Engineer: The target is phosphoribosyl-ATP pyrophosphatase from Leifsonia xyli subsp. xyli.

Target sequence: MKTFDDLFAELSEKAATRPEGSGTVRELDAGVHSIGKKIVEEAAEVWMAAEHESDEAFAEEASQLIYHLQVMMLAKGLTLADVYRHL

Starting minibinder: SAAAFYLDPDYQANNPEYVRRRKLQMAERMLILKERKRTGAWPAWMVDLIEKLFKEHFTEEELEEYLAEVQ

The two are predicted to dock like this:
Amino acid sequence: MKTFDDLFAELSEKAATRPEGSGTVRELDAGVHSIGKKIVEEAAEVWMAAEHESDEAFAEEASQLIYHLQVMMLAKGLTLADVYRHL
Amino acid sequence: SAAAFYLDPDYQANNPEYVRRRKLQMAERMLILKERKRTGAWPAWMVDLIEKLFKEHFTEEELEEYLAEVQ
């Protein structure tokens, strides 16, 4: 079971090693504006799934929102602690 | 991770049934967006923004085909 922290470690490794064909690297290179659009889009899908769709559909969209949020954290050079201290 | 699979061009090329399911789902959501705007359940500016972002995943022809399939 991959946690929020486990995913961040995985994405951090991809950002550092830059494997060929990585969608994460491509999204990072596209920049903050492009990542921000993905976050807004996914937040809308989370909301729509929550109101009218299955719990499984909601969970799938929530995982995608988490993914794009973490890509933004990496793009801005943030750590988990930078975010967690506000929880 | 599943999230990495969604953004991986090789995954998309090798998993067309998954890509199709996601696009059908998005097309269905676009119909719901239009109804929410019509009834006033969501602000028009918000629906317009979300609809614009969703449309970026389709050509005009592709979107018409998916919308026809979902109604």
């Amino acid at each position: 079971m991959k946690t929020f922290d486990d995913l961040f470690a995985e994405l951090s490794e991809k950002a550092a090693t830059r494997p060929e064909g990585s969608g994460t690297v491509r999204e990072l290179d596209a920049g903050v504006h492009s990542i921000g659009k993905k976050i807004v889009e996914e937040a809308a899908e989370v909301w729509m799934a929550a109101e009218h769709e299955s719990d499984e559909a909601f969970a799938e969209e929530a995982s995608q929102l988490i993914y794009h949020l973490q890509v933004m954290m990496l793009a801005k050079g943030l750590t988990l602690a930078d975010v967690y201290r506000h929880l | 991770s599943a999230a990495a699979f969604y953004l991986d061009p090789d995954y998309q090329a090798n998993n067309p049934e998954y890509v199709r399911r996601r696009k059908l789902q998005m097309a269905e959501r676009m119909l719901i967006l239009k109804e929410r705007k019509r009834t006033g359940a969501w602000p028009a500016w918000m629906v317009d923004l979300i609809e614009k972002l969703f449309k970026e995943h389709f050509t005009e022809e592709e979107l018409e085909e998916y919308l026809a399939e979902v109604q």

Analyst: All structures and binding outcomes here are computed predictions, not measurements.

Engineer: The binder's Ile32, in helix 3, rests against target Met48. Is Ile32Tyr predicted to be beneficial, detrimental or neutral?

Analyst: Beneficial, so it becomes the current lead. Tyrosine keeps that contact, reaches target His52 and hydrogen-bonds to Glu51. Its broad, polar ring probably outweighs binder Arg36 losing its bonds to those two residues.

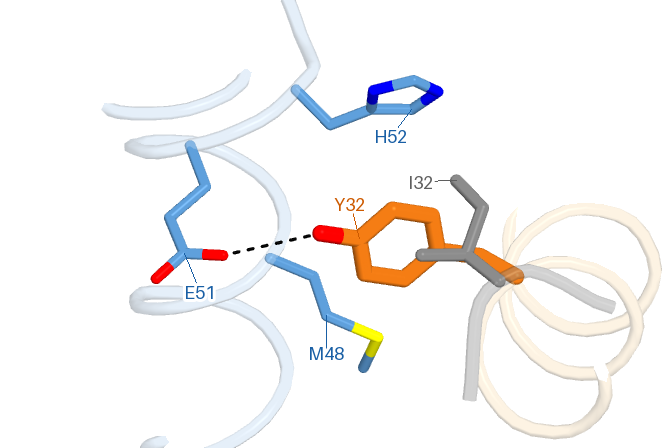
Ile32Tyr, with the old side chain gray, the new one orange, and target Met48, Glu51 and His52 blue. Here and below, any dashes link polar atoms that lie close in one sampled model; the discussion ignores those that don't recur across predictions.

Engineer: Arg21Tyr, Tyr32Ile and Phe54Met alter a salt bridge to target Glu60, that new ring, and packing against target Glu41, Glu45 and Met48. Is predicted binding increased, decreased or unchanged?

Analyst: Decreased. Tyr21 hydrogen-bonds to target Glu60, Ile32 loses the Glu51 bond, and Met54 misses Met48. Losing the charge or either ring could be responsible.

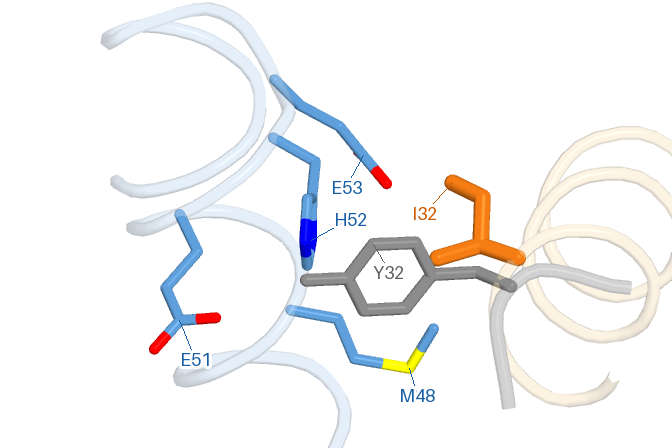
Tyr32Ile beside target Met48, Glu51, His52 and Glu53.

Engineer: Binder Gln25 and Arg36 make little contact, while His57 hydrogen-bonds to target Glu41. Do Gln25Lys, Arg36Tyr and His57Arg make a stronger or weaker predicted binder?

Analyst: A stronger one, now the current lead. Lys25 and Arg57 form salt bridges with target Glu53 and Glu41, and Tyr36 covers Met48 and His52. Both charge pairing and packing plausibly contribute.

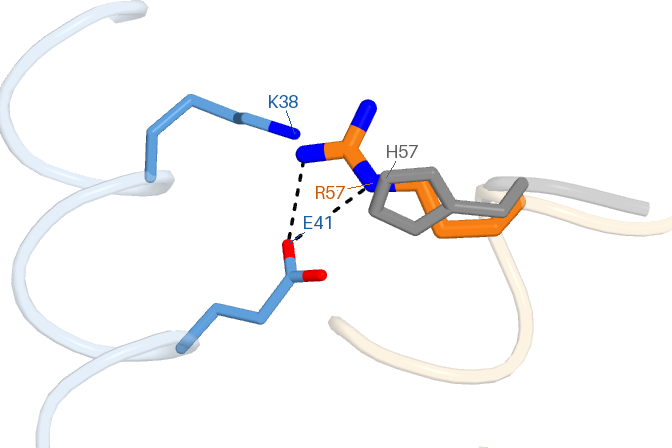
His57Arg beside target Lys38 and Glu41.

Engineer: Binder Met26 grazes target Glu41 and Glu45, Tyr32 covers Met48, His52 and Glu53, and the binder's loop residue Ala41 has no steady partner. Are Met26Arg, Tyr32Arg and Ala41Lys harmful or helpful?

Analyst: Harmful, the prediction suggests. All three pair with target glutamates, but binder Leu7 and Asp8 lose bonds. Added salt bridges apparently don't guarantee a better overall fit.

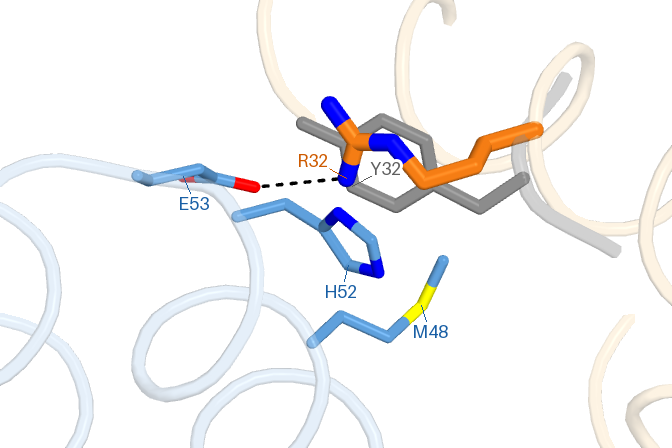
Tyr32Arg beside target Met48, His52 and Glu53.

Engineer: Does Tyr32Ile alone, removing the ring from that same patch, lose affinity?

Analyst: No, predicted affinity is about preserved, and the current lead stays. Isoleucine touches only target Met48. Binder Tyr36 now covers target His52, perhaps making Tyr32 less important.

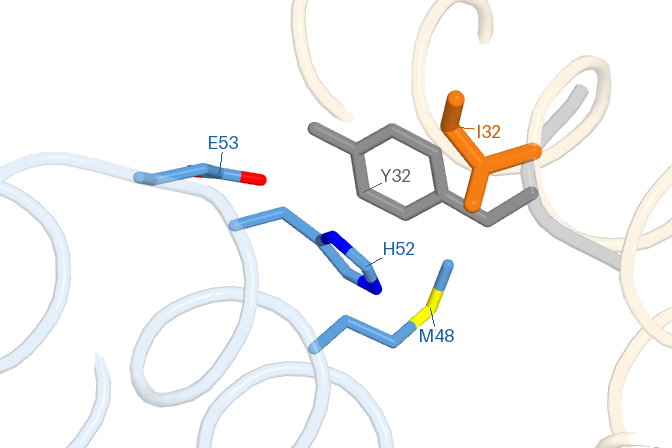
Tyr32Ile beside target Met48, His52 and Glu53.

Engineer: Asp10, in binder helix 2, pairs with target Lys14 and hydrogen-bonds to Ser22, Gly23 and Thr24. Which label fits Asp10Asn: beneficial, detrimental or neutral?

Analyst: Neutral, as modelled. Asparagine touches target Gly23 and bonds to Glu27, while new contacts from binder Phe5 may compensate for the lost salt bridge.

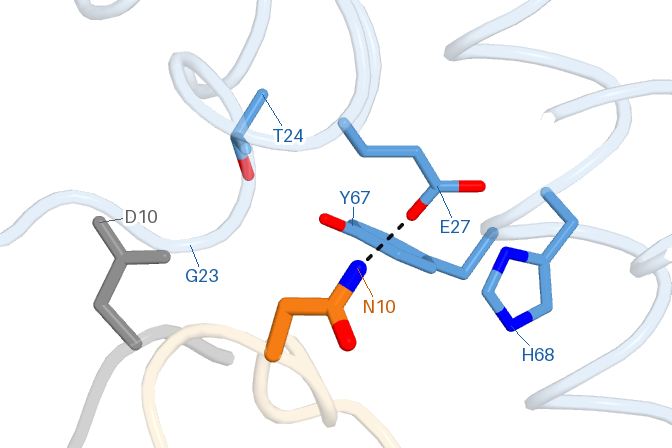
Asp10Asn near target Gly23, Thr24 and Glu27, with the old binder overlaid on the new pose.

Engineer: Tyr18Phe, Ala41Lys and Arg57His change a ring grazing target Glu60 and Gln64, the unpartnered loop position, and the bridge to target Glu41. Does predicted binding rise, fall or hold?

Analyst: It holds. Phe18 stays peripheral, Lys41 pairs with target Glu51, and His57 hydrogen-bonds to Glu41. Gains and losses may cancel.

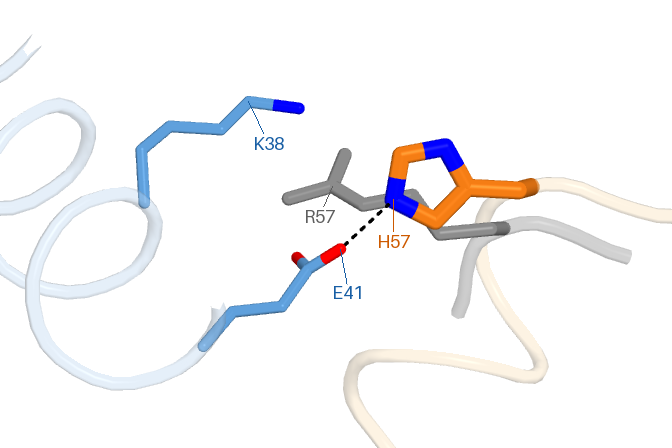
Arg57His beside target Lys38 and Glu41.

Engineer: Binder Asp8 pairs with target Lys14, Arg29 with Glu45, Glu53 and Glu61, and Arg57 with Glu41. Is a variant with Asp8Trp, Arg29Asn and Arg57Tyr stronger or weaker?

Analyst: Neither; it is predicted to bind equivalently. Trp8 spreads over target Leu7, Leu11, Tyr67 and their neighbours, Asn29 keeps only Met48, and Tyr57 bonds to Glu41. New packing may offset the missing salt bridges.

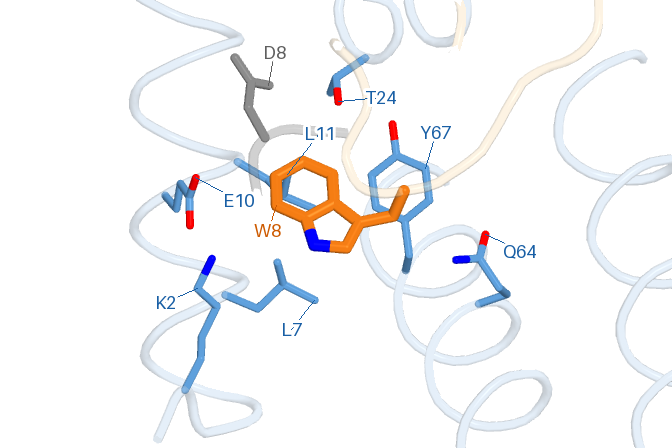
Asp8Trp near target Leu7, Leu11 and Tyr67, with the old binder overlaid on the new pose.

Engineer: Arg29Lys, Tyr36Thr and Trp42Ile replace the arginine among those glutamates and the rings covering target Trp47, Met48 and His52. Harmful or helpful?

Analyst: Very harmful, by prediction. Lys29 misses target Glu53, Thr36 only grazes His52, and Ile42 keeps Trp47 but loses Met48. Smaller side chains probably leave this patch poorly covered, though no mutation is isolated.

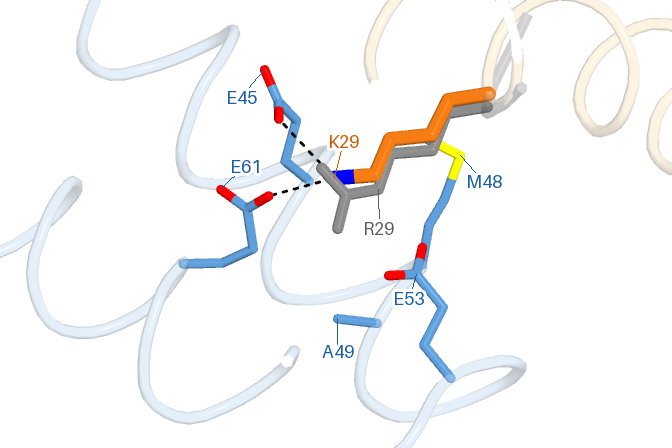
Arg29Lys beside target Glu45, Met48, Glu53 and Glu61.

Engineer: Leu53, in binder helix 4, lies against target Lys37, Val40 and Glu41. Does Leu53His lose affinity?

Analyst: Yes, predicted affinity drops. Histidine hydrogen-bonds to target Glu41 and Glu45 but leaves Lys37 and Val40, and the binder shifts. Valine and the lysine's carbon chain likely suit an aliphatic partner.

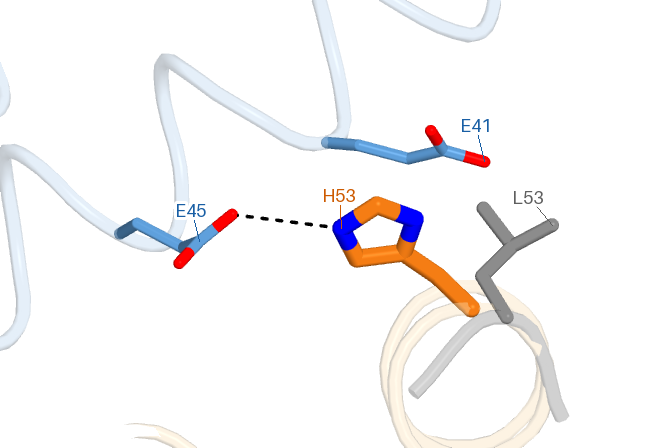
Leu53His near target Glu41 and Glu45, with the old binder overlaid on the new pose.

Engineer: Binder Arg22 bridges target Glu42, Glu60 and Glu61. Is Arg22Leu beneficial, detrimental or neutral?

Analyst: Strongly detrimental in the prediction, which cannot place the binder reliably. Presumably leucine cannot replace a positive charge within that acidic cluster.

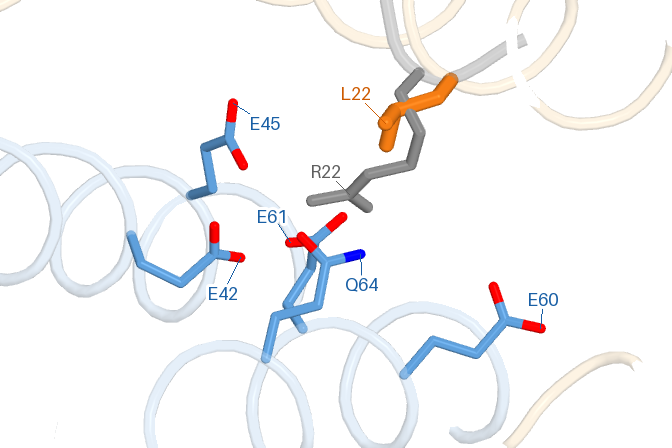
Arg22Leu with target Glu42, Glu60 and Glu61.

Engineer: Binder Tyr6 has no steady partner, Pro9 touches target Tyr67, and Leu53 sits by target Val40. How would you classify binding with Tyr6His, Pro9Lys and Leu53Gln?

Analyst: Decreased, as computed. His6 and Lys9 make backbone hydrogen bonds to target Lys2 and Glu10. Gln53 bonds to target Lys37 and Glu41 but loses Val40, possibly another poor trade of packing for polarity.

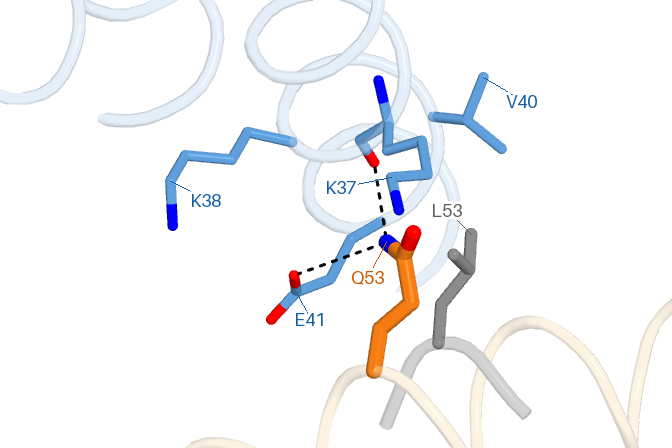
Leu53Gln beside target Lys37, Val40 and Glu41.

Engineer: Binder Lys25 pairs with target Glu53, Trp42 covers Trp47 and Met48, and Met46 grazes Trp47. Stronger or weaker with Lys25His, Trp42His and Met46Phe?

Analyst: A weaker predicted binder, sitting differently. His42 and Phe46 both touch target Trp47, but position 42 loses Met48 and position 25 its salt bridge. Either loss could matter.

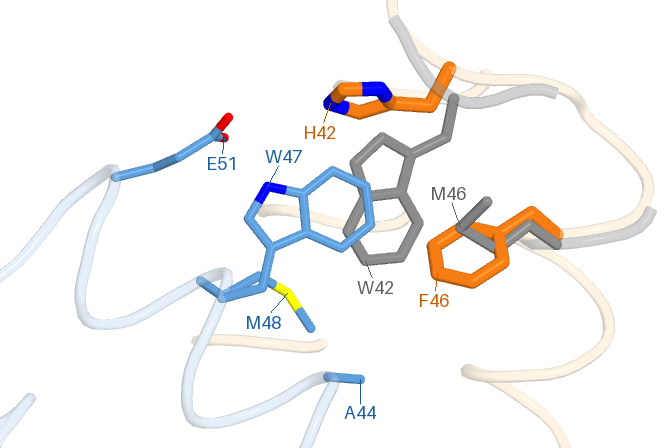
Trp42His and Met46Phe beside target Trp47 and Met48.

Engineer: Lys25Leu, Tyr32Glu and Arg57His change the bridges to target Glu53 and Glu41, plus the ring over Met48 and His52. Harmful or helpful?

Analyst: Harmful, according to the model. His57 keeps a hydrogen bond to target Glu41, but Leu25 makes little contact and Glu32 sits near target Glu53, where like charges probably repel.

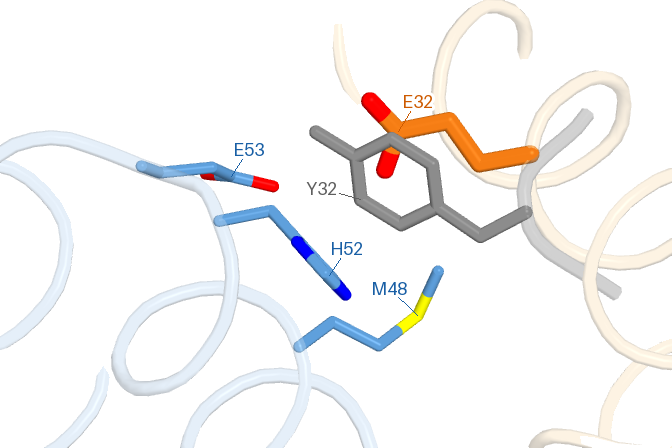
Tyr32Glu beside target Met48, His52 and Glu53.

Engineer: Binder Asp10 and Asn14 bond to the target's Gly21–Thr24 stretch, and Arg57 to Glu41. Do Asp10His, Asn14Thr and Arg57Tyr cost affinity?

Analyst: No, predicted affinity stays about level. His10 and Thr14 largely disengage, while Tyr57 hydrogen-bonds to target Lys38 and Glu41. New packing by binder Ala4 and Leu7 may compensate.

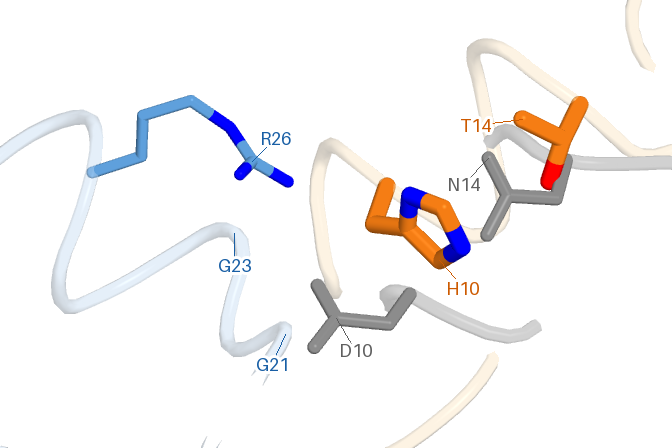
Asp10His and Asn14Thr near target Gly21, Gly23 and Arg26, with the old binder overlaid on the new pose.

Engineer: Ile50, in binder helix 4, rests on target Ala44. Beneficial, detrimental or neutral for Ile50His?

Analyst: Predicted to be severely detrimental, with no dependable bound arrangement. That small nonpolar spot probably accommodates a polar ring poorly.

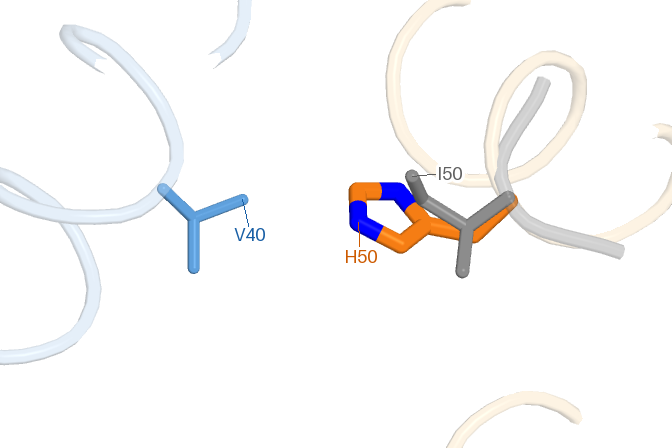
Ile50His near target Val40, with the old binder overlaid on the new pose.

Engineer: Arg22Asn, Ile50Trp and Leu53Trp replace the acidic cluster's partner and the side chains on target Ala44 and Val40. Is binding increased, decreased or unchanged?

Analyst: Predicted binding decreases, and the binder shifts. Asn22 has no steady partner, Trp50 covers target Glu41, Ala44 and Glu45, and Trp53 touches only Glu41. Lost charge or added bulk could explain it.

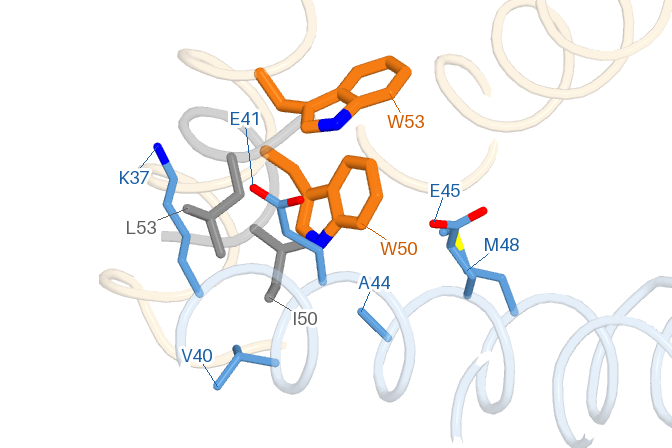
Ile50Trp and Leu53Trp beside target Val40, Glu41, Ala44 and Glu45.

Engineer: Binder Pro9 touches target Tyr67, while Asp10 and Lys25 pair with target Lys14 and Glu53. Do Pro9Val, Asp10Ser and Lys25His give a stronger or weaker binder?

Analyst: A far weaker one, by prediction. Its placement is too uncertain for contacts to explain why.

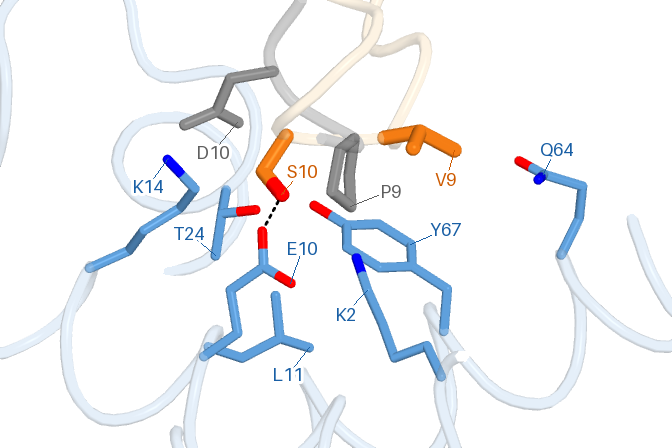
Asp10Ser and Pro9Val with target Lys14, Thr24 and Tyr67.

Engineer: Binder Arg21 pairs with target Glu60, Met26 grazes Glu41 and Glu45, and binder Ala41 remains unpartnered. Are Arg21His, Met26Arg and Ala41Lys harmful or helpful?

Analyst: Helpful in the prediction, making this the current lead. His21 packs against and hydrogen-bonds to target Glu60, while Arg26 and Lys41 bridge to target Glu41 and Glu51. Those two mutations fared worse alongside Tyr32Arg, so their value may depend on positions 21 and 32.

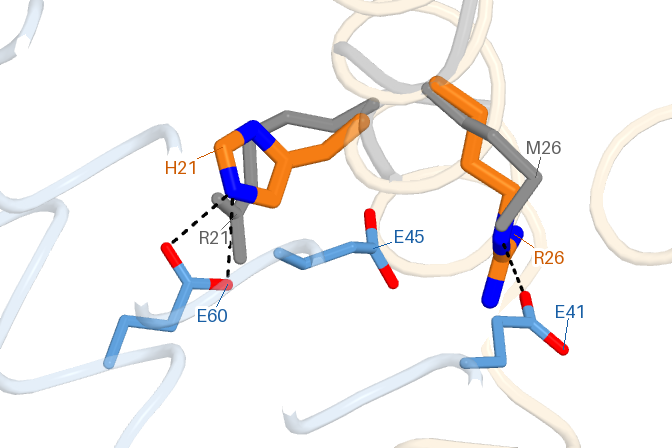
Met26Arg and Arg21His beside target Glu41, Glu45 and Glu60.

Engineer: Which design is best overall?

Analyst: That one, carrying Arg21His, Gln25Lys, Met26Arg, Ile32Tyr, Arg36Tyr, Ala41Lys and His57Arg. It is predicted to bind far better than the start, with moderate confidence in its interface.

Final sequence: SAAAFYLDPDYQANNPEYVRHRKLKRAERMLYLKEYKRTGKWPAWMVDLIEKLFKERFTEEELEEYLAEVQ

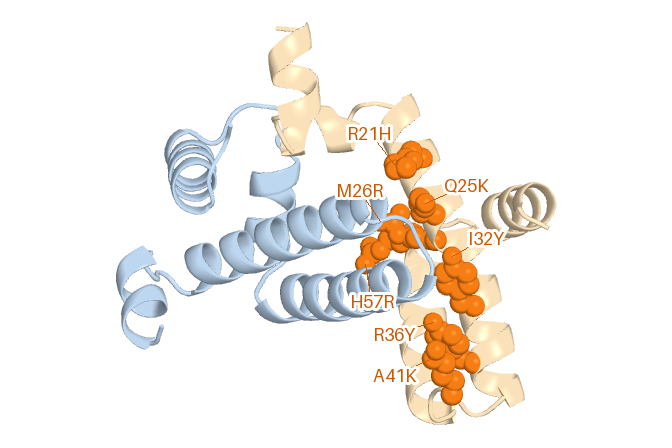
The final complex, with the target pale blue, the binder pale orange and the mutated side chains as orange spheres.

Engineer: What does this target want from a binder?

Analyst: The predictions favor positive charges facing its glutamates, combined with well-covered nonpolar patches. Binder Arg22 has the clearest support among the charges. Lys25, Arg26, Arg29, Lys41 and Arg57 also form salt bridges, though their effects appear only in combinations.

They also favor aromatic rings at binder positions 32, 36 and 42 over target Trp47, Met48 and His52, with isoleucine tolerated at 32 in a design carrying Tyr36. Binder positions 50 and 53 do best with medium-sized aliphatic side chains against target Ala44 and Val40, while positions 10 and 57 seem more forgiving.

The changes to avoid, on these predictions, are removing the binder's Arg22 and putting polar residues at 50 or 53. Combined mutations also argue against bulky rings there, a charge at 32, and smaller side chains at 36 and 42.